# Changing a nanobody against endoribonuclease HigB

The target is endoribonuclease HigB: MIESFRNKALKRYWTKGDEKGLRADWRLRIKIILDAIEVAHSPEELDIIGFGFHALTGDKNGRYAITVSRNWRITFGWHNSDAIDLDLEDYHGK

The starting nanobody, numbered sequentially along its chain, is: QVQLQESGGGLVQAGGSLRLSCAASGSLGTNAFPGWYRQAPGKQREFVAISYQTLTDYAGSVKGRFTISRDNAKNTVYLQMNSLEPEDTAVYYCNVEINLVEYWGQGTQVTVSA

Here is the predicted structure of the unmutated complex.
């Protein structure tokens, strides 16, 4: 289950149904990703074709990423059966 | 690898309707995100509609007027455009993302006269 967020737009969407902080062309994909994260019992269940799921390394060890767009990811940690500290991050926004 | 070809564009009076078609060269499968974008002269390409399986979403400016749909037997994606207005005038592009790879059509012109 999703327990916490770092990103305010994801939090408003998930907790209040307020999608205005999300780009219109990402909303459907973000919904699909968050619904999958909510029902997953472990991060490995999110290794789904089309998600671009992978574990992060280095100073982000213990976190995971799922692709929203070419340069943008939903990132999250995992504790027991819960996804924590969900964020929306630009990996290639140079 | 996947080729997309749009059709159904043309000239229509304001208040009219058009249905755009996007024929894919092969099966899109269940893990595809077909969608429509448009670009008016001198403007950036903008999002219109997207679908995934039975779920859909739209830009605010077209919500309630446009409907995206899909016929899996024909490998074809549709955009039904109702209550057309002059500001809907643009080249409309079909787009499909399959497993993080994007494919684009060549575009079809839609012109809405007052």
């Amino acid at each position: 289950m999703i327990e916490s967020f770092r990103n305010k737009a994801l939090k408003r969407y998930w907790t209040k149904g307020d999608e205005k902080g999300l780009r219109a062309d990402w909303r459907l994909r973000i919904k699909i990703i968050l619904d999958a994260i909510e029902v997953a019992h472990s991060p490995e269940e999110l290794d789904i074709i089309g998600f671009g799921f992978h574990a992060l390394t280095g100073d982000k060890n213990g976190r995971y990423a799922i692709t929203v767009s070419r340069n943008w990811r939903i990132t999250f940690g995992w504790h027991n059966s819960d996804a924590i500290d969900l964020d929306l991050e630009d990996y290639h926004g140079k | 690898q996947v080729q997309l070809q749009e059709s159904g564009g043309g000239l229509v009076q304001a208040g009219g309707s058009l249905r755009l078609s996007c024929a894919a060269s092969g099966s899109l499968g269940t893990n595809a995100f077909p969608g429509w974008y448009r670009q008016a002269p001198g403007k950036q390409r903008e999002f219109v509609a997207i679908s995934y399986q039975t779920l859909t979403d739209y830009a605010g400016s077209v919500k309630g007027r446009f409907t995206i749909s899909r016929d899996n037997a024909k490998n074809t994606v549709y955009l039904q455009m109702n209550s057309l207005e002059p500001e809907d005038t643009a080249v409309y592009y079909c787009n499909v993302e399959i497993n993080l790879v994007e494919y684009w059509g060549q575009g079809t012109q839609v012109t809405v006269s007052a």

All structures and outcomes here are computed rather than measured, with each effect judged by comparing predicted interfaces.

## Step 1: What do Q53G, T54D and N99D do together?

Predicted affinity falls sharply, so the starting nanobody remains the working design. Q53 and T54 in CDR2 have no stable hold on the target, and N99 in CDR3 only grazes target I49 and G50. The variant has no reliable placement, which the loss of such faint contacts does not explain.

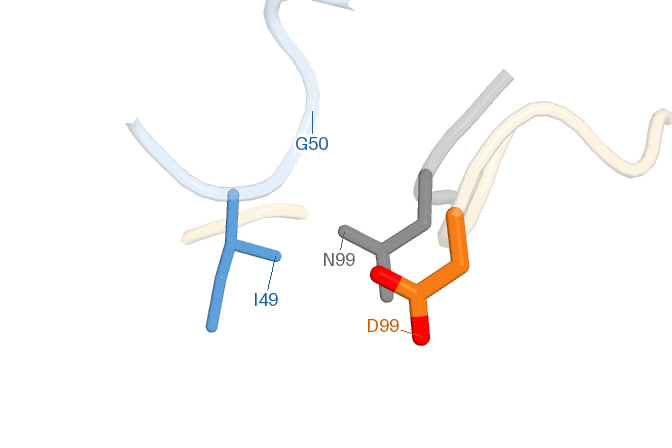
N99D overlaid on the earlier pose near target I49 and G50, with the old side chain gray, the new one orange and target residues blue. Each close-up shows one of several predicted models, with close polar atoms joined by dashes; a bond that most other predictions lack is treated as absent in the text.

## Step 2: How do F33L, E97D and L100I fare?

The variant ranks far worse and is dropped. F33 in CDR1 rests against target R29 and I32, while in CDR3, E97 forms a salt bridge with R29 and L100 lies against target G50 and T67. Each replacement keeps its chemical class but alters reach or shape. No convincing complex emerges, and the changes cannot be judged separately.

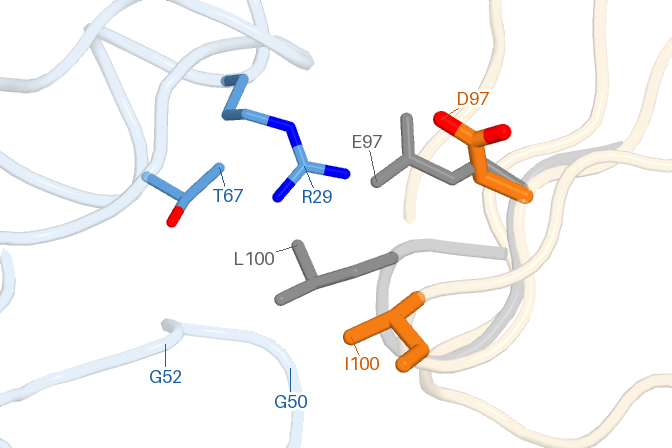
L100I and E97D overlaid on the earlier pose, with target R29, G50, G52 and T67.

## Step 3: What does S51Y do?

It is predicted to be very harmful and is not kept. S51 in CDR2 just brushes target L28; with tyrosine there, the binder's position becomes uncertain. A rigid ring may be hard to accommodate between binder I50 and Y52, which both press on L28.

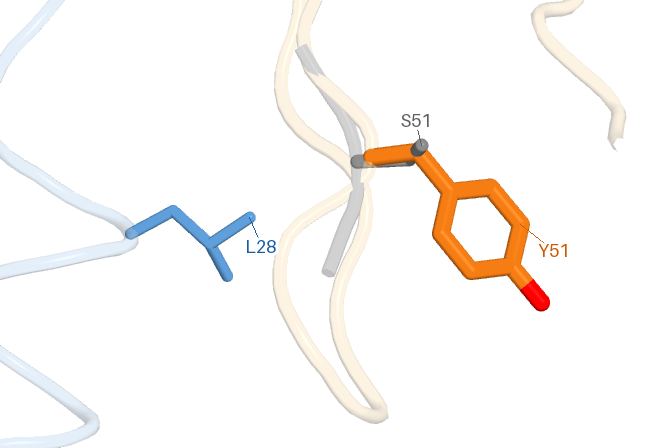
S51Y overlaid on the earlier pose, near target L28.

## Step 4: What follows from F33L, N99D and L100D?

The set is predicted to diminish binding greatly and is discarded. It removes the aromatic ring from target R29 and I32, and puts two carboxylates where CDR3 meets the uncharged target residues I49, G50 and T67. Burying charge is costly, which could contribute, but there is no dependable pose to check.

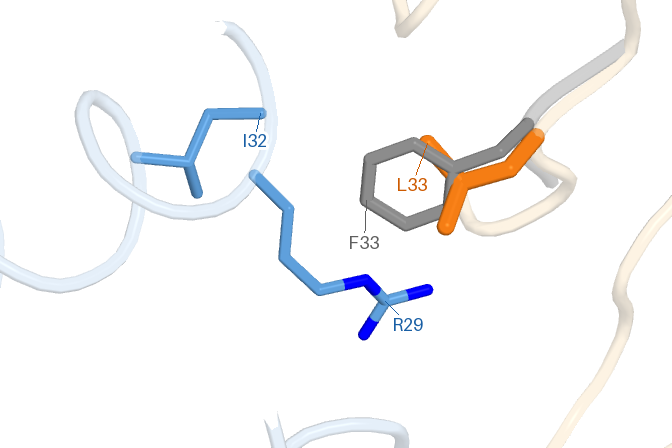
F33L overlaid on the earlier pose, with target R29 and I32.

## Step 5: How does S51I compare with the working design?

It ranks far worse, so serine stays. Its light touch on target L28 gives way to an unresolved binding mode. Hydrophobicity alone is evidently not enough, and branching close to the backbone may fit poorly here.

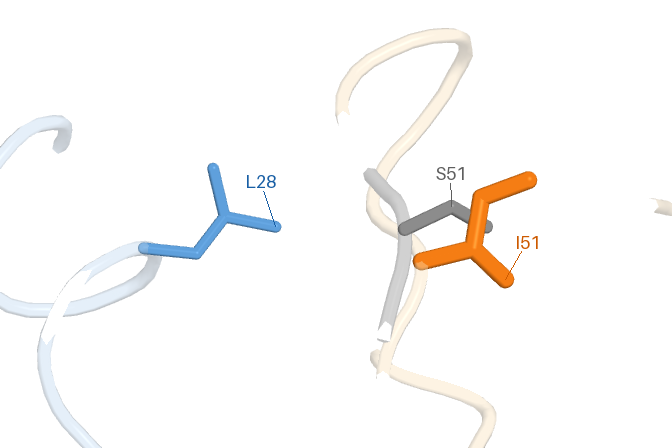
S51I near target L28.

## Step 6: What happens with F33S, Y52P and L100T?

Predicted affinity drops steeply, and the working design stands. The changes strip two rings from the target helix bearing L28, R29 and I32, and shrink the leucine against target G50 and T67. Lost nonpolar surface, or proline's constraint on CDR2, may explain why no clear pose forms.

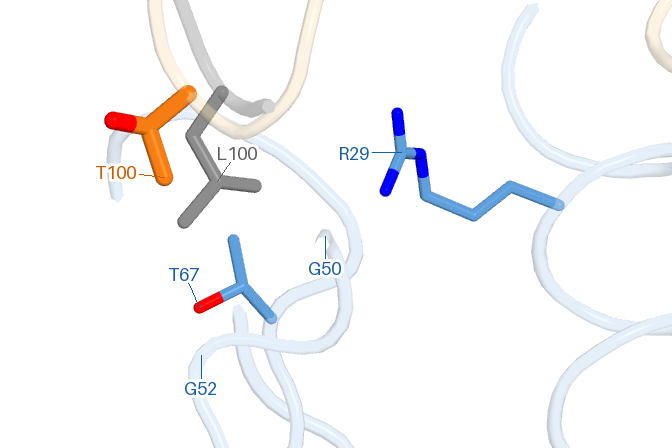
L100T overlaid on the earlier pose, with target R29, G50, G52 and T67.

## Step 7: What is the effect of E97Q?

This change is predicted to be very harmful and is left behind. Glutamine nearly matches glutamate in shape but lacks the charge for a salt bridge with target R29. The complex can no longer be modelled with confidence, suggesting that this charge helps anchor CDR3.

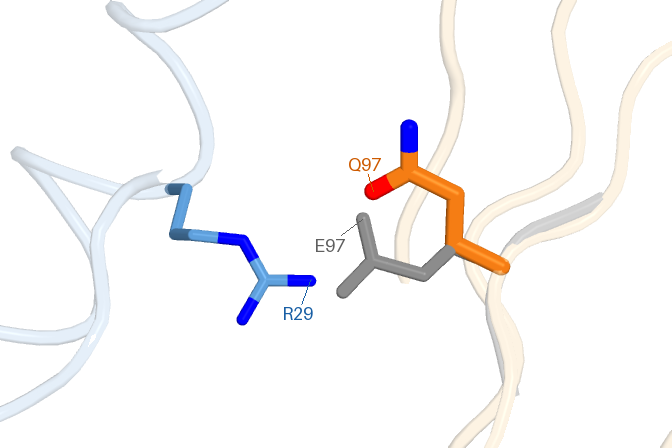
E97Q overlaid on the earlier pose, beside target R29.

## Step 8: Where do N31I, N99W and L100R lead?

The variant ranks far below the working design and is set aside. N31 in CDR1 hydrogen-bonds to the backbone of target I49, which an isoleucine side chain cannot do. CDR3 also gains bulk and charge where it meets target I49, G50 and T67. Any of these could account for the uncertain docking.

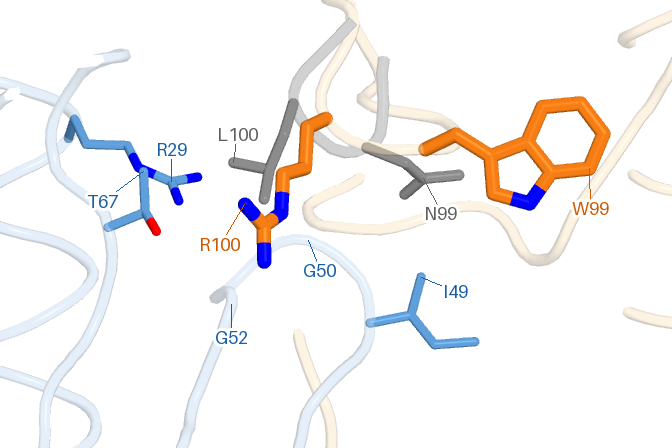
L100R and N99W, with target R29, I49, G50, G52 and T67.

## Step 9: What comes of I98L?

Predicted affinity falls a long way, so isoleucine is retained. I98 in CDR3 makes no lasting target contact, yet its isomer leaves the binder without a credible pose. Contacts offer no explanation; perhaps I98 shapes the loop carrying binder E97 and L100.

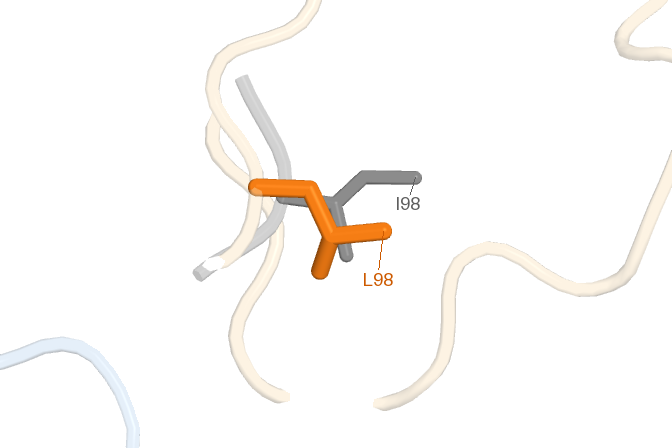
I98L, with no target residue close enough to draw.

## Step 10: What does D57E do?

It is predicted to boost binding greatly and joins the working design. D57 in CDR2 sits near the like-charged target E19. Glutamate does too, but it also forms a salt bridge with target R27 and lies against R27 and L28. The extra methylene probably supplies the necessary reach, outweighing binder Y52's lost contact with L28.

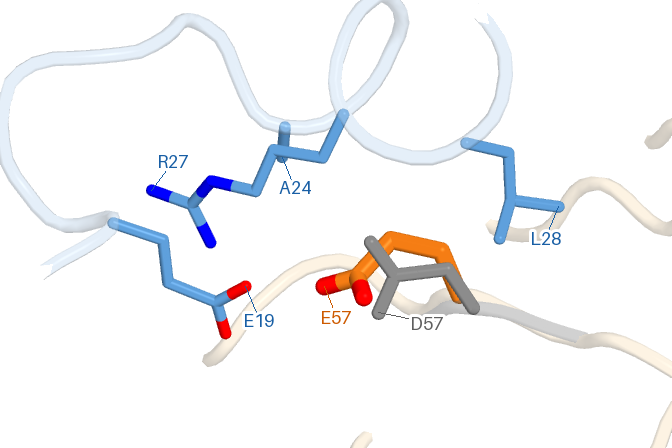
D57E, with target E19, A24, R27 and L28.

## Step 11: How do T30D, S51M and E97D fare together?

They rank far worse, and none is adopted. T30 in CDR1 has no consistent target contact, S51 skims target L28, and E97 pairs with target R29. The variant adds an acid, lengthens one side chain and shortens another. It yields no trustworthy pose, leaving the cause open.

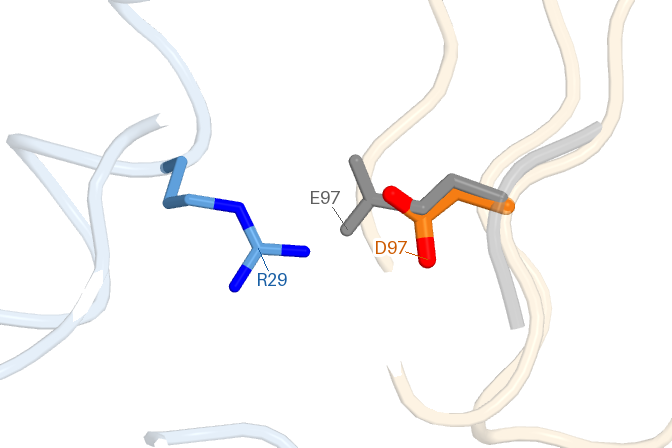
E97D overlaid on the earlier pose, beside target R29.

## Step 12: What about P34A, S51M and E97D?

Predicted affinity rises, and all three enter the working design. A34 in CDR1, like the proline before it, has no stable target contact. M51 still only brushes target L28, D97 keeps the salt bridge to target R29, and binder F33 now also reaches L28.

Removing proline might let CDR1 settle closer, though no change is tested alone. The contrast with step 11 could reflect adding P34A, omitting T30D, or both.

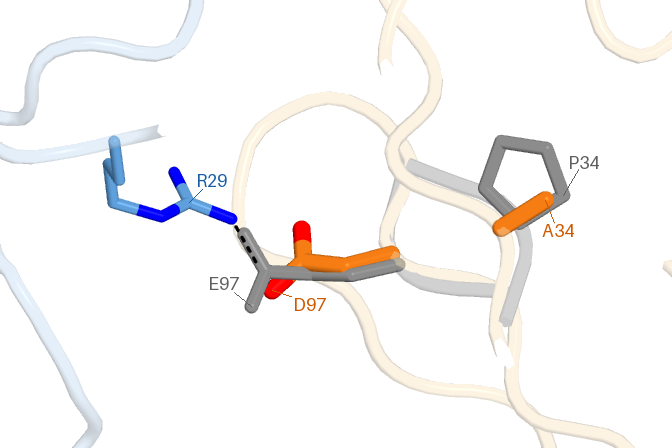
E97D and P34A, with target R29.

## Step 13: What results from Y52H, Y58S and D97Y?

The combination is predicted to be very harmful and is rejected. In CDR2, Y52 rests on target I32 and Y58 grazes target A24; both become smaller. D97Y removes the charge facing target R29. The absence of a reliable pose echoes step 7, although the other changes may contribute.

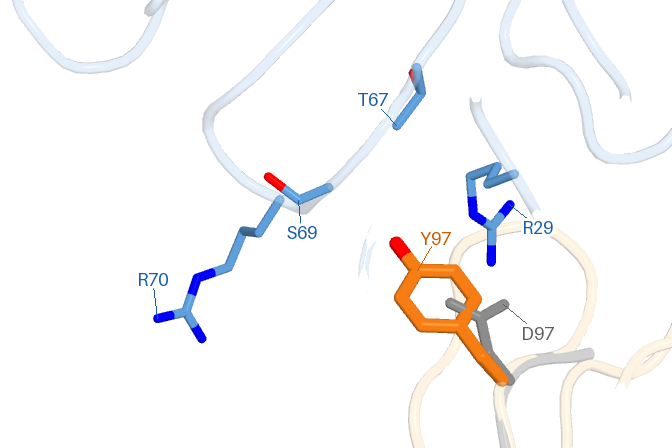
D97Y overlaid on the earlier pose, with target R29, T67, S69 and R70.

## Step 14: How does N99V rank?

It ranks worse, so asparagine stays. In the working design, N99 lies against both target I49 and G50, whereas valine reaches only I49. The shorter, branched side chain probably follows this loop less closely.

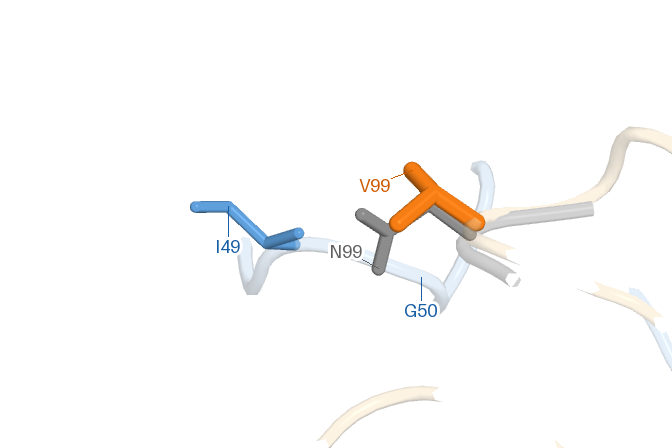
N99V, with target I49 and G50.

## Step 15: What do Y52F, D97N and L100R do?

They are predicted to diminish binding severely and are not carried forward. The ring against target I32 loses its hydroxyl, the partner of target R29 loses its charge, and arginine replaces the leucine on target G50 and T67. No firm placement is found. The lost salt bridge is one plausible cause.

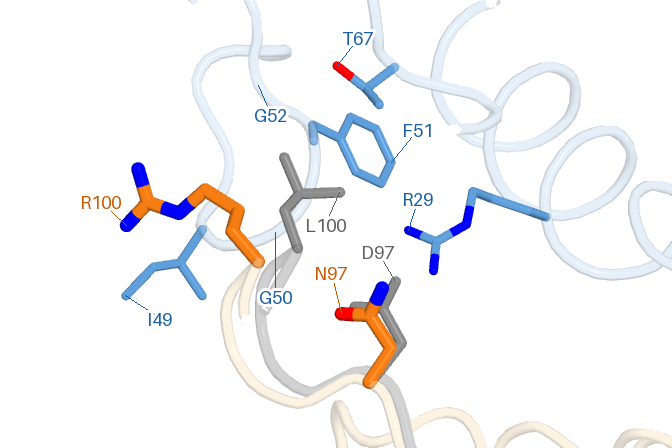
L100R and D97N overlaid on the earlier pose, with target R29, T67 and the I49–G52 loop.

## Step 16: What difference does V101R make?

It is predicted to be harmless but no real help, and the working design keeps valine. Neither side chain at this CDR3 position steadily engages the target, which probably explains the tolerance.

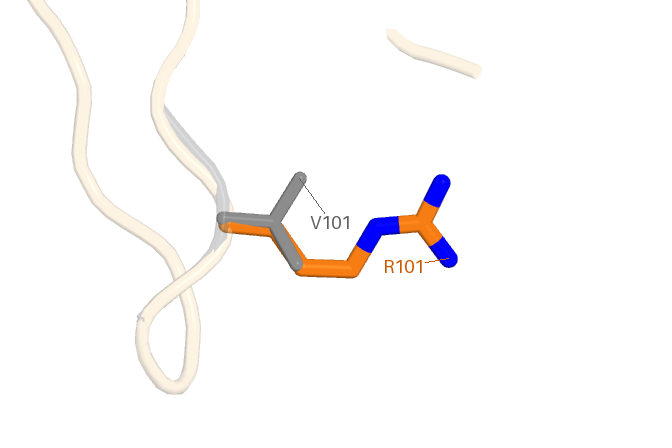
V101R, with no target residue near enough to show.

## Step 17: What happens with I50M, Y52K and L100Q?

Predicted affinity falls heavily, and the variant is dropped. The binder adopts a different pose, with M50 in CDR2 touching target L28, K31 and I32, where I50 touched only L28. K52 trades target I32 for a salt bridge with target E19. Q100 leaves target G50 and T67 to touch G17 and hydrogen-bond to the backbone of Y13. These new contacts apparently do not compensate for the original fit.

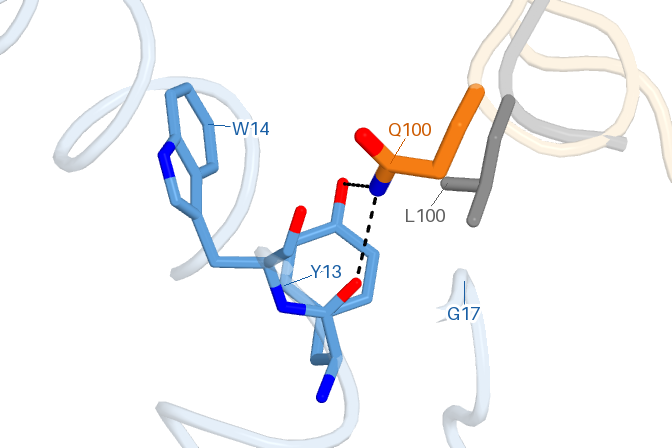
L100Q with the old binder overlaid on the new pose, near target Y13, W14 and G17.

## Step 18: How do F33V, L55I and L100I compare?

The variant ranks far worse and is not kept. F33 spans target L28, R29 and I32, L55 in CDR2 rests on L28, and L100 meets target G50 and T67. All three replacements are hydrophobic but branch next to the backbone. With no well-defined complex predicted, shape seems to matter, though no single change can be blamed.

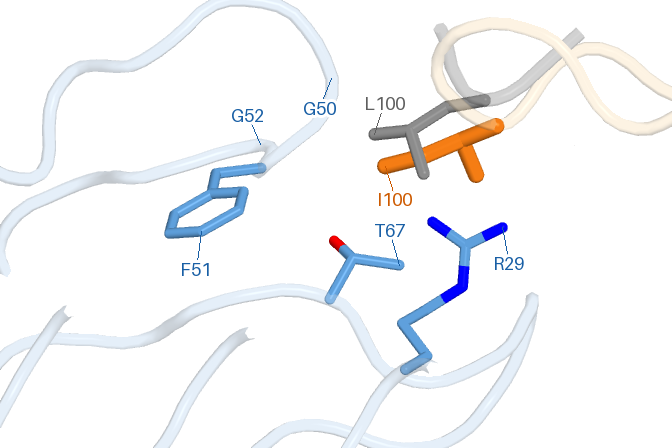
L100I overlaid on the earlier pose, with target R29, G50, F51, G52 and T67.

## What does HigB want from a binder?

The best design carries P34A, S51M, D57E and E97D, ranks far above the start and has a confidently predicted interface: QVQLQESGGGLVQAGGSLRLSCAASGSLGTNAFAGWYRQAPGKQREFVAIMYQTLTEYAGSVKGRFTISRDNAKNTVYLQMNSLEPEDTAVYYCNVDINLVEYWGQGTQVTVSA

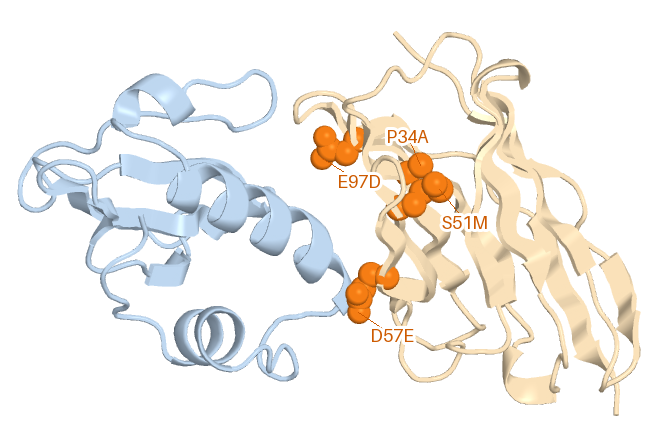
The whole final complex, with the target pale blue, the binder pale orange and side chains that differ from the start as orange spheres.

The predictions favor acids facing two target arginines: glutamate at binder position 57 to reach R27, and an acid at 97 for R29, where aspartate serves in the final combination.

They also favor nonpolar cover for the target helix. Binder F33, I50 and L55 gather on L28, F33 and Y52 cover I32, and framework F47 rests on A24 and D25. At the target's I49–G50 loop, binder N31 provides a hydrogen bond to the backbone, N99 fits better than valine, and L100 spans G50 and T67. Support for F33, Y52 and L100 comes from their contacts and from combined changes only.

The predictions argue against neutralizing position 97, placing tyrosine or isoleucine at 51, and swapping I98 for leucine. Position 101 tolerates arginine, but a residue without target contacts is not automatically free to change.